A glutamate on a short strand is the landmark of this site on a bacterial YlxR domain-containing protein. The starting nanobody wraps CDR2 around it, while CDR3 and parts of the framework meet the target's hydrophobic N-terminal tail.

Target: MALPNWYRRCIGCGEGRDKRKMLRIVKNKGQAPELDLQQKKPGRGAYVCPNSQCVMLARKKRGLERSFRCSVDDQIYEKLIQQVSAVENRKS

Starting nanobody: EVQLVESGGGLVQAGGSLRLFCAASGFTDSNYVMAWLRQAPGKRREWVALIGHLGIAHYADSVKDRFTISRDNAKNTVSLQMNSLKPEDTAIYFCARVDDNRIDLWGQGTQVTVSS

In silico complex, binder last:
Amino acid sequence: MALPNWYRRCIGCGEGRDKRKMLRIVKNKGQAPELDLQQKKPGRGAYVCPNSQCVMLARKKRGLERSFRCSVDDQIYEKLIQQVSAVENRKS
Amino acid sequence: EVQLVESGGGLVQAGGSLRLFCAASGFTDSNYVMAWLRQAPGKRREWVALIGHLGIAHYADSVKDRFTISRDNAKNTVSLQMNSLKPEDTAIYFCARVDDNRIDLWGQGTQVTVSS
């Protein structure tokens, strides 16, 4: 146990951050990946910075497919884009 | 061959400063997280600092505000500036490469000894 348990790399930019400051996508066997906004759902997690640039980069790089080692419906990326766009518009 | 080589360790009095260097060779890109860890006598090896390829750094609470990790991707080097050193900072310091939240390459280590 040499690394802190909160440290995760963004599937978009590849930079490491505290997982609690990122969006979590959770994958369970036999189920489609889903947004886990409260980070409390059981399952394997993938993380992305909560901004449009990192979400778009994750989509381009197929970051969820690589992390979960399965095909992923583009709908989850669209939900991620909508999630970060709503936040950014509210702050503008 | 892929390897990490540390340098800059030594003996220093409490309150002093040291700068450690880690030279990476054989890397095909800089898209890795790099880390400094340390092992004091009779203790387990503990992380000290982390730095991603975009330069965002994280520190263990025990060294925060005293240590600064930095990297030069063009030269494939990582450094650790250690200020306000205390006897409890005495340890072997290791440079490490992180892939997928695991350390996949270690340096040989460099001794830092802080005398009171």

That glutamate is target E15. Numbering runs sequentially along each chain, not by an antibody scheme, and residues belong to the nanobody unless marked as the target's. Each trial is built on and compared with the parent sequence, meaning the best design so far. All structures and outcomes here are computed predictions, not lab measurements.

## Trial 1: N101->L

N101 in CDR3 only brushes target L3, Y7 and R8. The predicted verdict on leucine is beneficial. L101 rests against target Y7 and R8, although L37 loses target A2. Leucine probably suits the tyrosine ring and the arginine's hydrocarbon stem better than a polar amide does. The swap is carried forward.

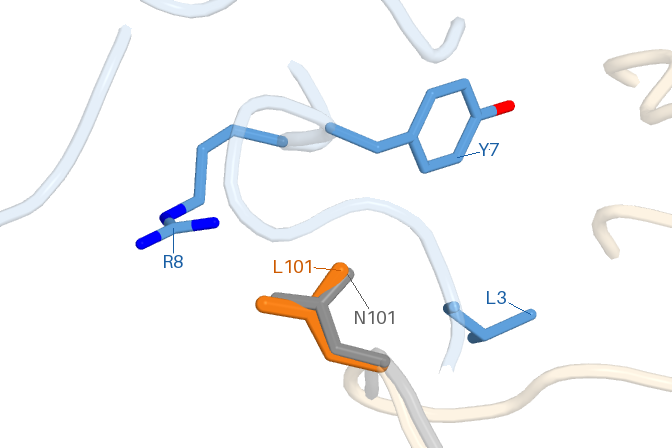
N101->L beside target L3, Y7 and R8, with the old side chain gray, the new one orange and target residues blue. Dashes in these pictures mark polar contacts in a single prediction; the text counts only contacts that most of the models share.

## Trial 2: Y32->A, G52->R, G55->D

Y32 in CDR1 grazes target R9. In CDR2, G52 grazes target Y7 and E15, and G55 just reaches that glutamate. Predicted binding trails the parent sequence by a wide margin. No reliable pose emerges. Replacing glycines may crowd or strain CDR2, but no single swap can be blamed.

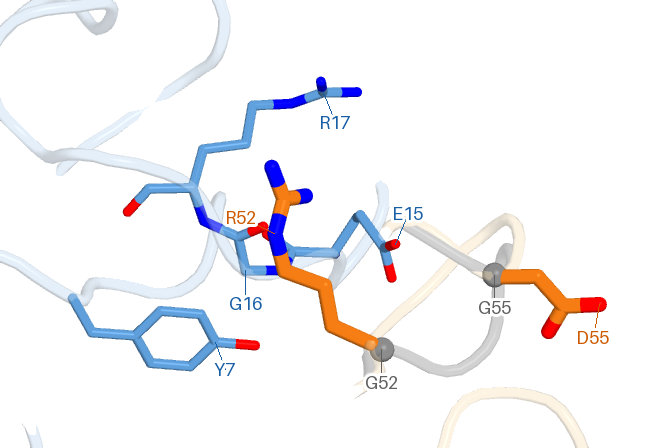
G52->R and G55->D laid onto the parent's pose, near target Y7 and E15.

## Trial 3: I103->F

I103 in CDR3 lightly touches target M1 and L3. With phenylalanine, modelled binding holds steady. The ring covers target M1, A2 and L3, and L50 and L101 also gain target L3, but L101 loses target Y7. These changes may offset each other, and the parent keeps I103.

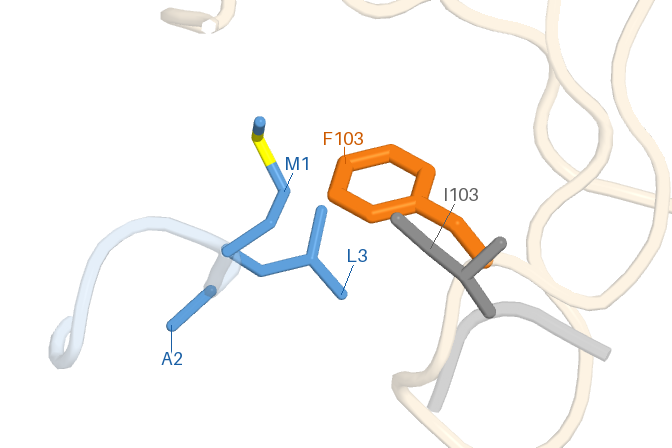
I103->F beside target M1, A2 and L3.

## Trial 4: N31->K, H58->N, I103->V

N31 in CDR1 hydrogen-bonds to target R9, H58 in CDR2 lies against target W6, Y7 and R17, and I103 skims target M1 and L3. The computed verdict is strongly detrimental. The nanobody cannot be placed with confidence. Removing the histidine ring from two aromatic neighbours is one plausible cause, though it is not isolated.

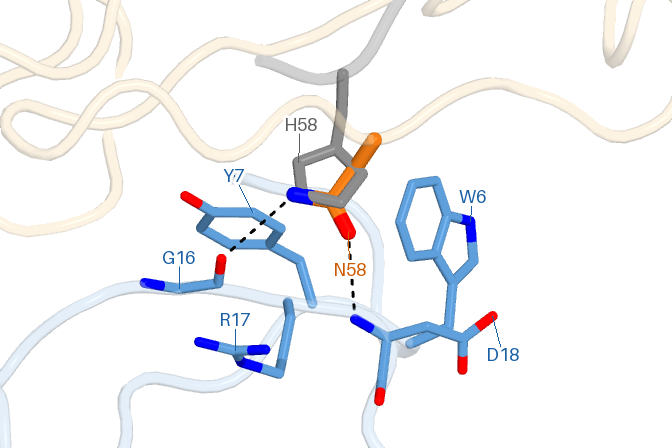
H58->N near target W6, Y7 and R17.

## Trial 5: H53->P, I56->R

In CDR2, H53 hydrogen-bonds to the backbone of target C13 and touches target G14, while I56 leans on target E15. Both make backbone hydrogen bonds to that glutamate. Predicted binding surpasses that of the parent sequence.

P53 sits against target G14 and E15. R56 keeps the isoleucine's contacts and reaches target R17, despite their like charges. Proline may stiffen the loop, and the nearby glutamate may offset the repulsion between arginines. Both swaps are carried forward, with the credit undivided.

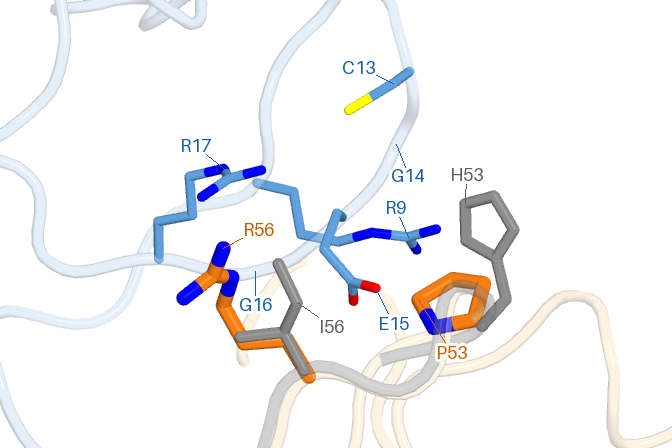
H53->P and I56->R near target C13, G14, E15 and R17.

## Trial 6: G52->R

G52 makes only glancing contact with target Y7 and E15. With arginine there, modelled binding drops sharply. No credible complex forms in the prediction. Since this swap stands alone, the position probably lacks room for a long side chain or needs glycine's backbone freedom. That could also account for trial 2.

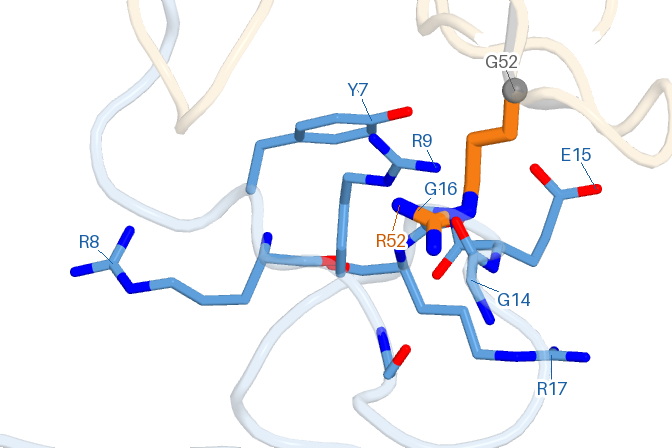
G52->R laid onto the parent's pose, near target Y7, R9 and E15.

## Trial 7: V98->A, R102->Y, I103->F

In CDR3, V98 and I103 rest on target L3, which R102 hardly reaches. The predicted verdict is beneficial.

A98 retains target L3, Y102 meets target A2, and F103 spans target M1, A2 and L3. Backbone-to-backbone hydrogen bonds join F103 to target M1 and L101 to target L3, while framework L37 and R45 close onto target M1. The tail seems to lie along CDR3 like a paired strand. I103->F alone makes little difference on an earlier parent, so any benefit from it likely depends on its surroundings. All three swaps are carried forward.

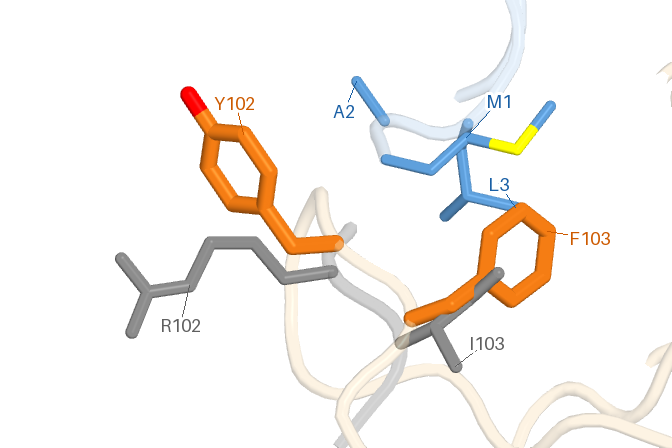
R102->Y and I103->F beside target M1, A2 and L3.

## Trial 8: D29->S, N31->R, D99->R

D29 in CDR1 and D99 in CDR3 have no lasting target contact, and N31 makes a backbone hydrogen bond to target R9. Predicted binding resembles that of the parent sequence, which stays. R31 only grazes target R9, and S29 and R99 find no steady partner, so the added positive charge probably falls mostly outside the interface.

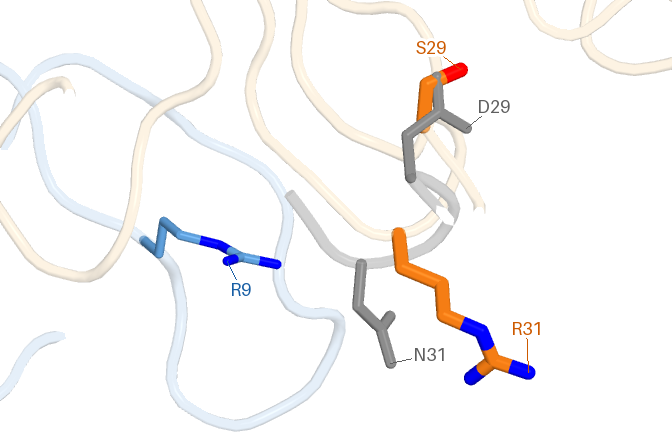
N31->R and D29->S with target R9.

## Trial 9: D29->S, N31->R, D100->G

D29 has no regular partner, N31 bonds to target R9, and D100 in CDR3 brushes target L3. With these swaps, modelled binding holds steady and the parent stays. S29 remains unengaged, R31 skims target R9, and G100 still brushes target L3. All three positions look peripheral.

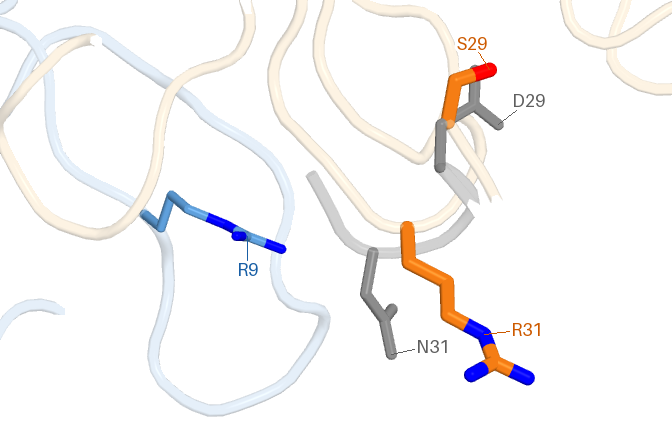
D29->S and N31->R shown with target R9.

## Trial 10: N31->R, D100->G

N31 has its backbone bond to target R9, and D100 sits at the fringe of target L3. The computed verdict is inconsequential, so neither swap is kept. Both contacts persist, suggesting that neither needs the original side chain.

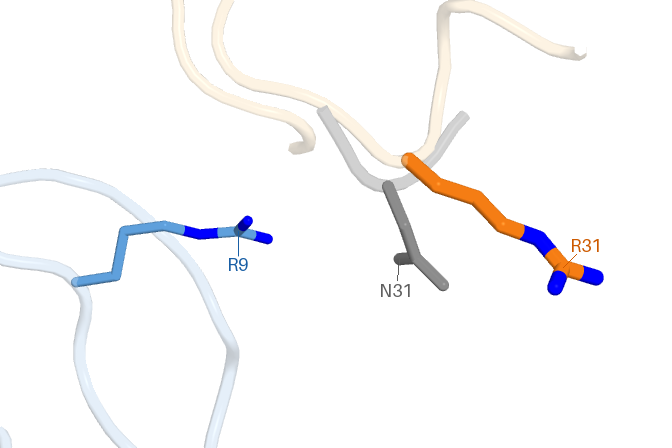
N31->R beside target R9.

## Trial 11: A98->Y, L101->M

A98 touches target L3, while L101 pairs with that residue's backbone and leans on target R8. Predicted binding falls far behind that of the parent sequence.

Y98 still meets target L3, but M101 has no stable contact. Y102 loses target A2, and the backbone bonds from F103 to target M1 and from N31 to target R9 disappear. A new salt bridge from D100 to target R9 and a hydrogen bond from H58 to target G16 do not compensate. Bulky tyrosine may pry CDR3 off the tail, though methionine could contribute.

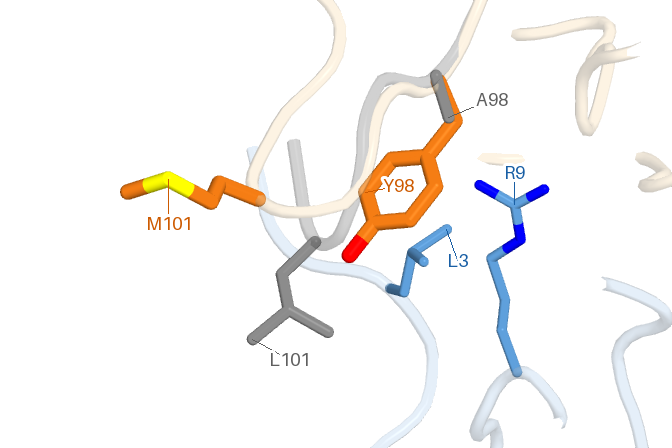
A98->Y and L101->M near target L3 and R9, with the old binder laid onto the new pose.

## Trial 12: D29->S, D100->G

D29 lacks a steady contact, and D100 just reaches target L3. With both replaced, modelled binding stays level and the parent is retained. S29 and G100 behave like the aspartates. N31 loses its backbone bond to target R9, which suggests that bond contributes little.

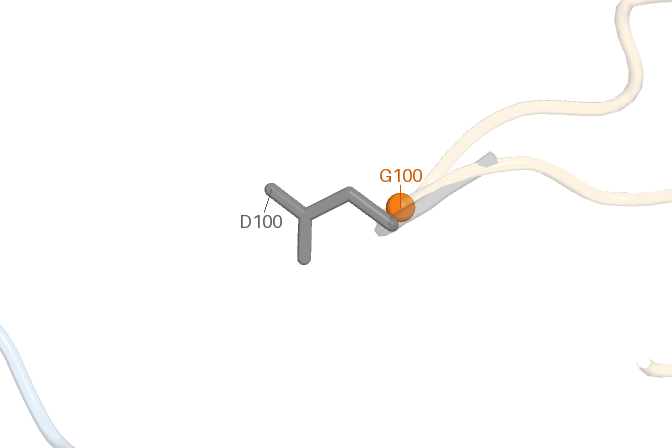
D100->G, with no target residue close enough to draw.

## Trial 13: N31->R

N31 hydrogen-bonds through its backbone to target R9. The predicted verdict on arginine alone is inconsequential, and N31 stays. R31 makes the same bond, presumably because the main chain supplies it.

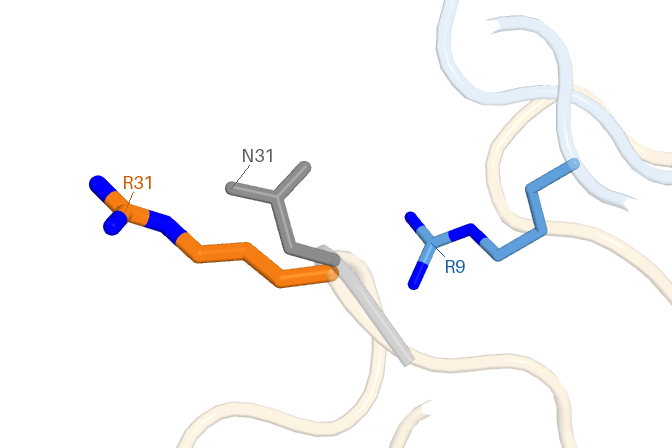
N31->R next to target R9.

## Trial 14: G52->S, P53->F

G52 skims target Y7 and E15, and P53 fits against target G14 and E15. Predicted binding badly trails that of the parent sequence. There is no trustworthy pose to inspect. Even serine may be too large at 52, or phenylalanine may disrupt the turn.

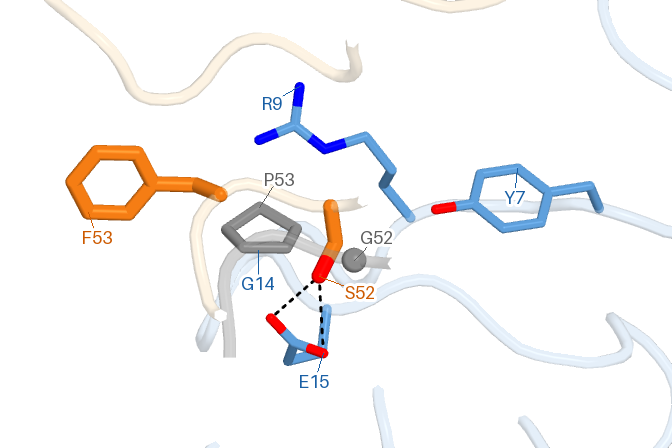
G52->S and P53->F near target Y7, R9, G14 and E15.

## Trial 15: L50->V, H58->D, A98->I

L50 in CDR2 contacts target L3, P4 and Y7, H58 contacts target W6 and Y7, and A98 contacts target L3. With these swaps, modelled binding drops steeply. The pose is too uncertain to give contacts. Shortening L50, putting a charge beside the aromatics and enlarging A98 could each spoil the hydrophobic fit.

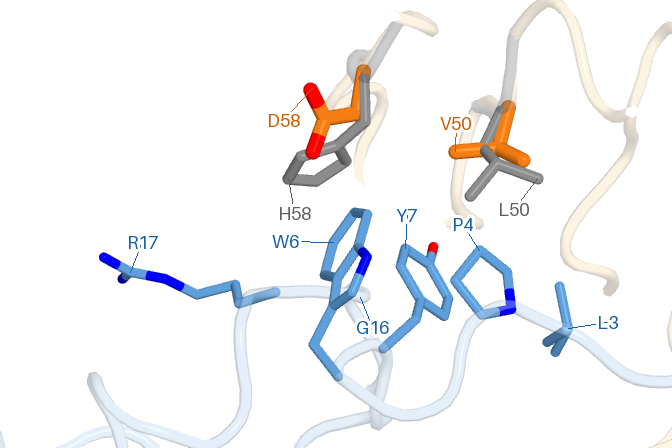
L50->V and H58->D laid onto the parent's pose, near target L3, P4, W6 and Y7.

## Trial 16: N31->R, P53->H, F103->V

N31 bonds to target R9, and P53 rests on target G14 and E15. F103 covers target M1 through L3 and pairs with the backbone of target M1. The computed verdict is strongly detrimental.

R31 keeps its bond, but H53 holds only target G14, and L54 loses target C13. V103 merely grazes target A2, and L37 and R45 release target M1, although L37 gains target A2 and H58 bonds to target G16. Since N31->R alone is neutral, the damage probably comes from position 53, 103 or both.

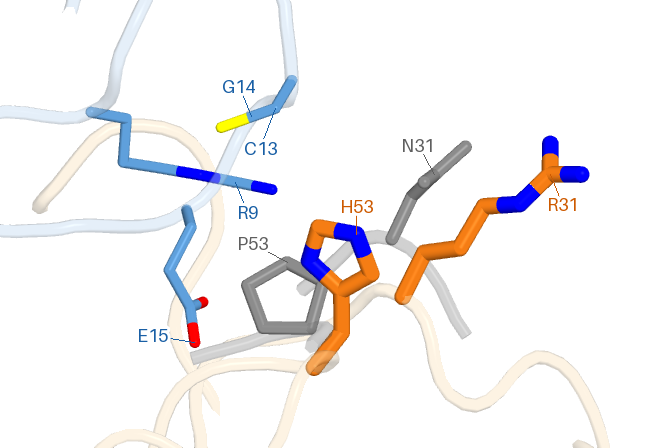
P53->H and N31->R near target R9, C13, G14 and E15.

## Trial 17: V33->E, P53->D

V33 in CDR1 nestles against target Y7 and R9, and P53 against target G14 and E15. With two acids there, modelled binding drops sharply. No dependable pose results. Burying a charge against target Y7 or placing one beside target E15 could be responsible.

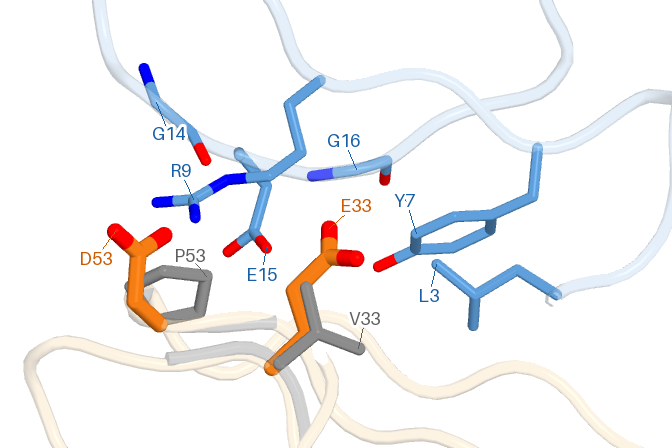
V33->E and P53->D laid onto the parent's pose, near target Y7, R9, G14 and E15.

## Trial 18: D100->G

D100 makes only passing contact with target L3. Predicted binding resembles that of the parent sequence, which stays. G100 makes the same faint contact, so the aspartate side chain probably adds little.

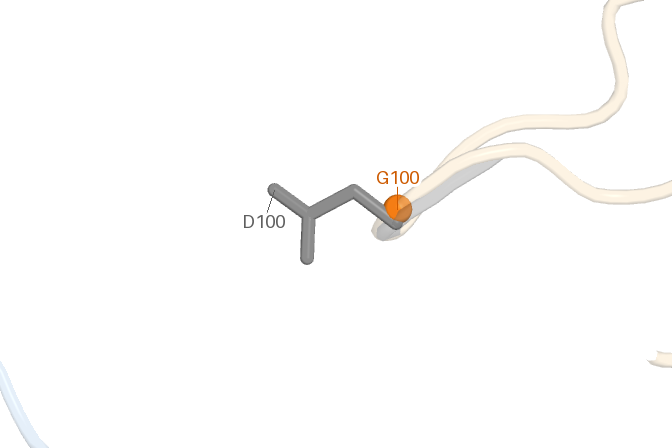
D100->G, with no target residue near enough to show.

## The resulting design

The best design comes from trial 7 and carries H53->P, I56->R, V98->A, N101->L, R102->Y and I103->F. It is predicted to bind far better than the starting nanobody, with moderate confidence in the modelled interface.

Final nanobody: EVQLVESGGGLVQAGGSLRLFCAASGFTDSNYVMAWLRQAPGKRREWVALIGPLGRAHYADSVKDRFTISRDNAKNTVSLQMNSLKPEDTAIYFCARADDLYFDLWGQGTQVTVSS

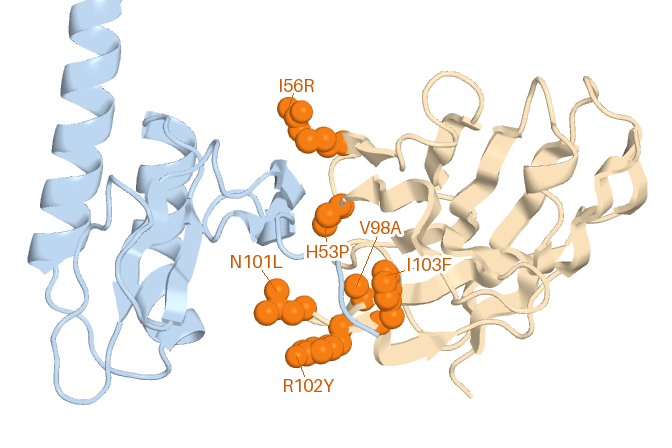
The whole final complex, with the target pale blue, the binder pale orange and side chains that differ from the start as orange spheres.

## What this target wants

The predictions favor a hydrophobic CDR3 that pairs with the backbone of the target's N-terminal tail. That means a small residue at 98, leucine at 101 and aromatics at 102 and 103, with framework L37, R45 and W106 around target M1. In the middle, nonpolar V33 and L50 and the rings of W47 and H58 cover target P4, W6 and Y7. Around target E15, they favor glycine at 52, proline at 53 together with arginine at 56, and backbone hydrogen bonds from positions 54 to 56.

The swaps tried at 29, 31, 99 and 100 make little predicted difference. The clearest thing to avoid is arginine at 52, which fails on its own. Combined swaps also argue, less directly, against acids at 33, 53 or 58, bulk at 98 and valine at 103.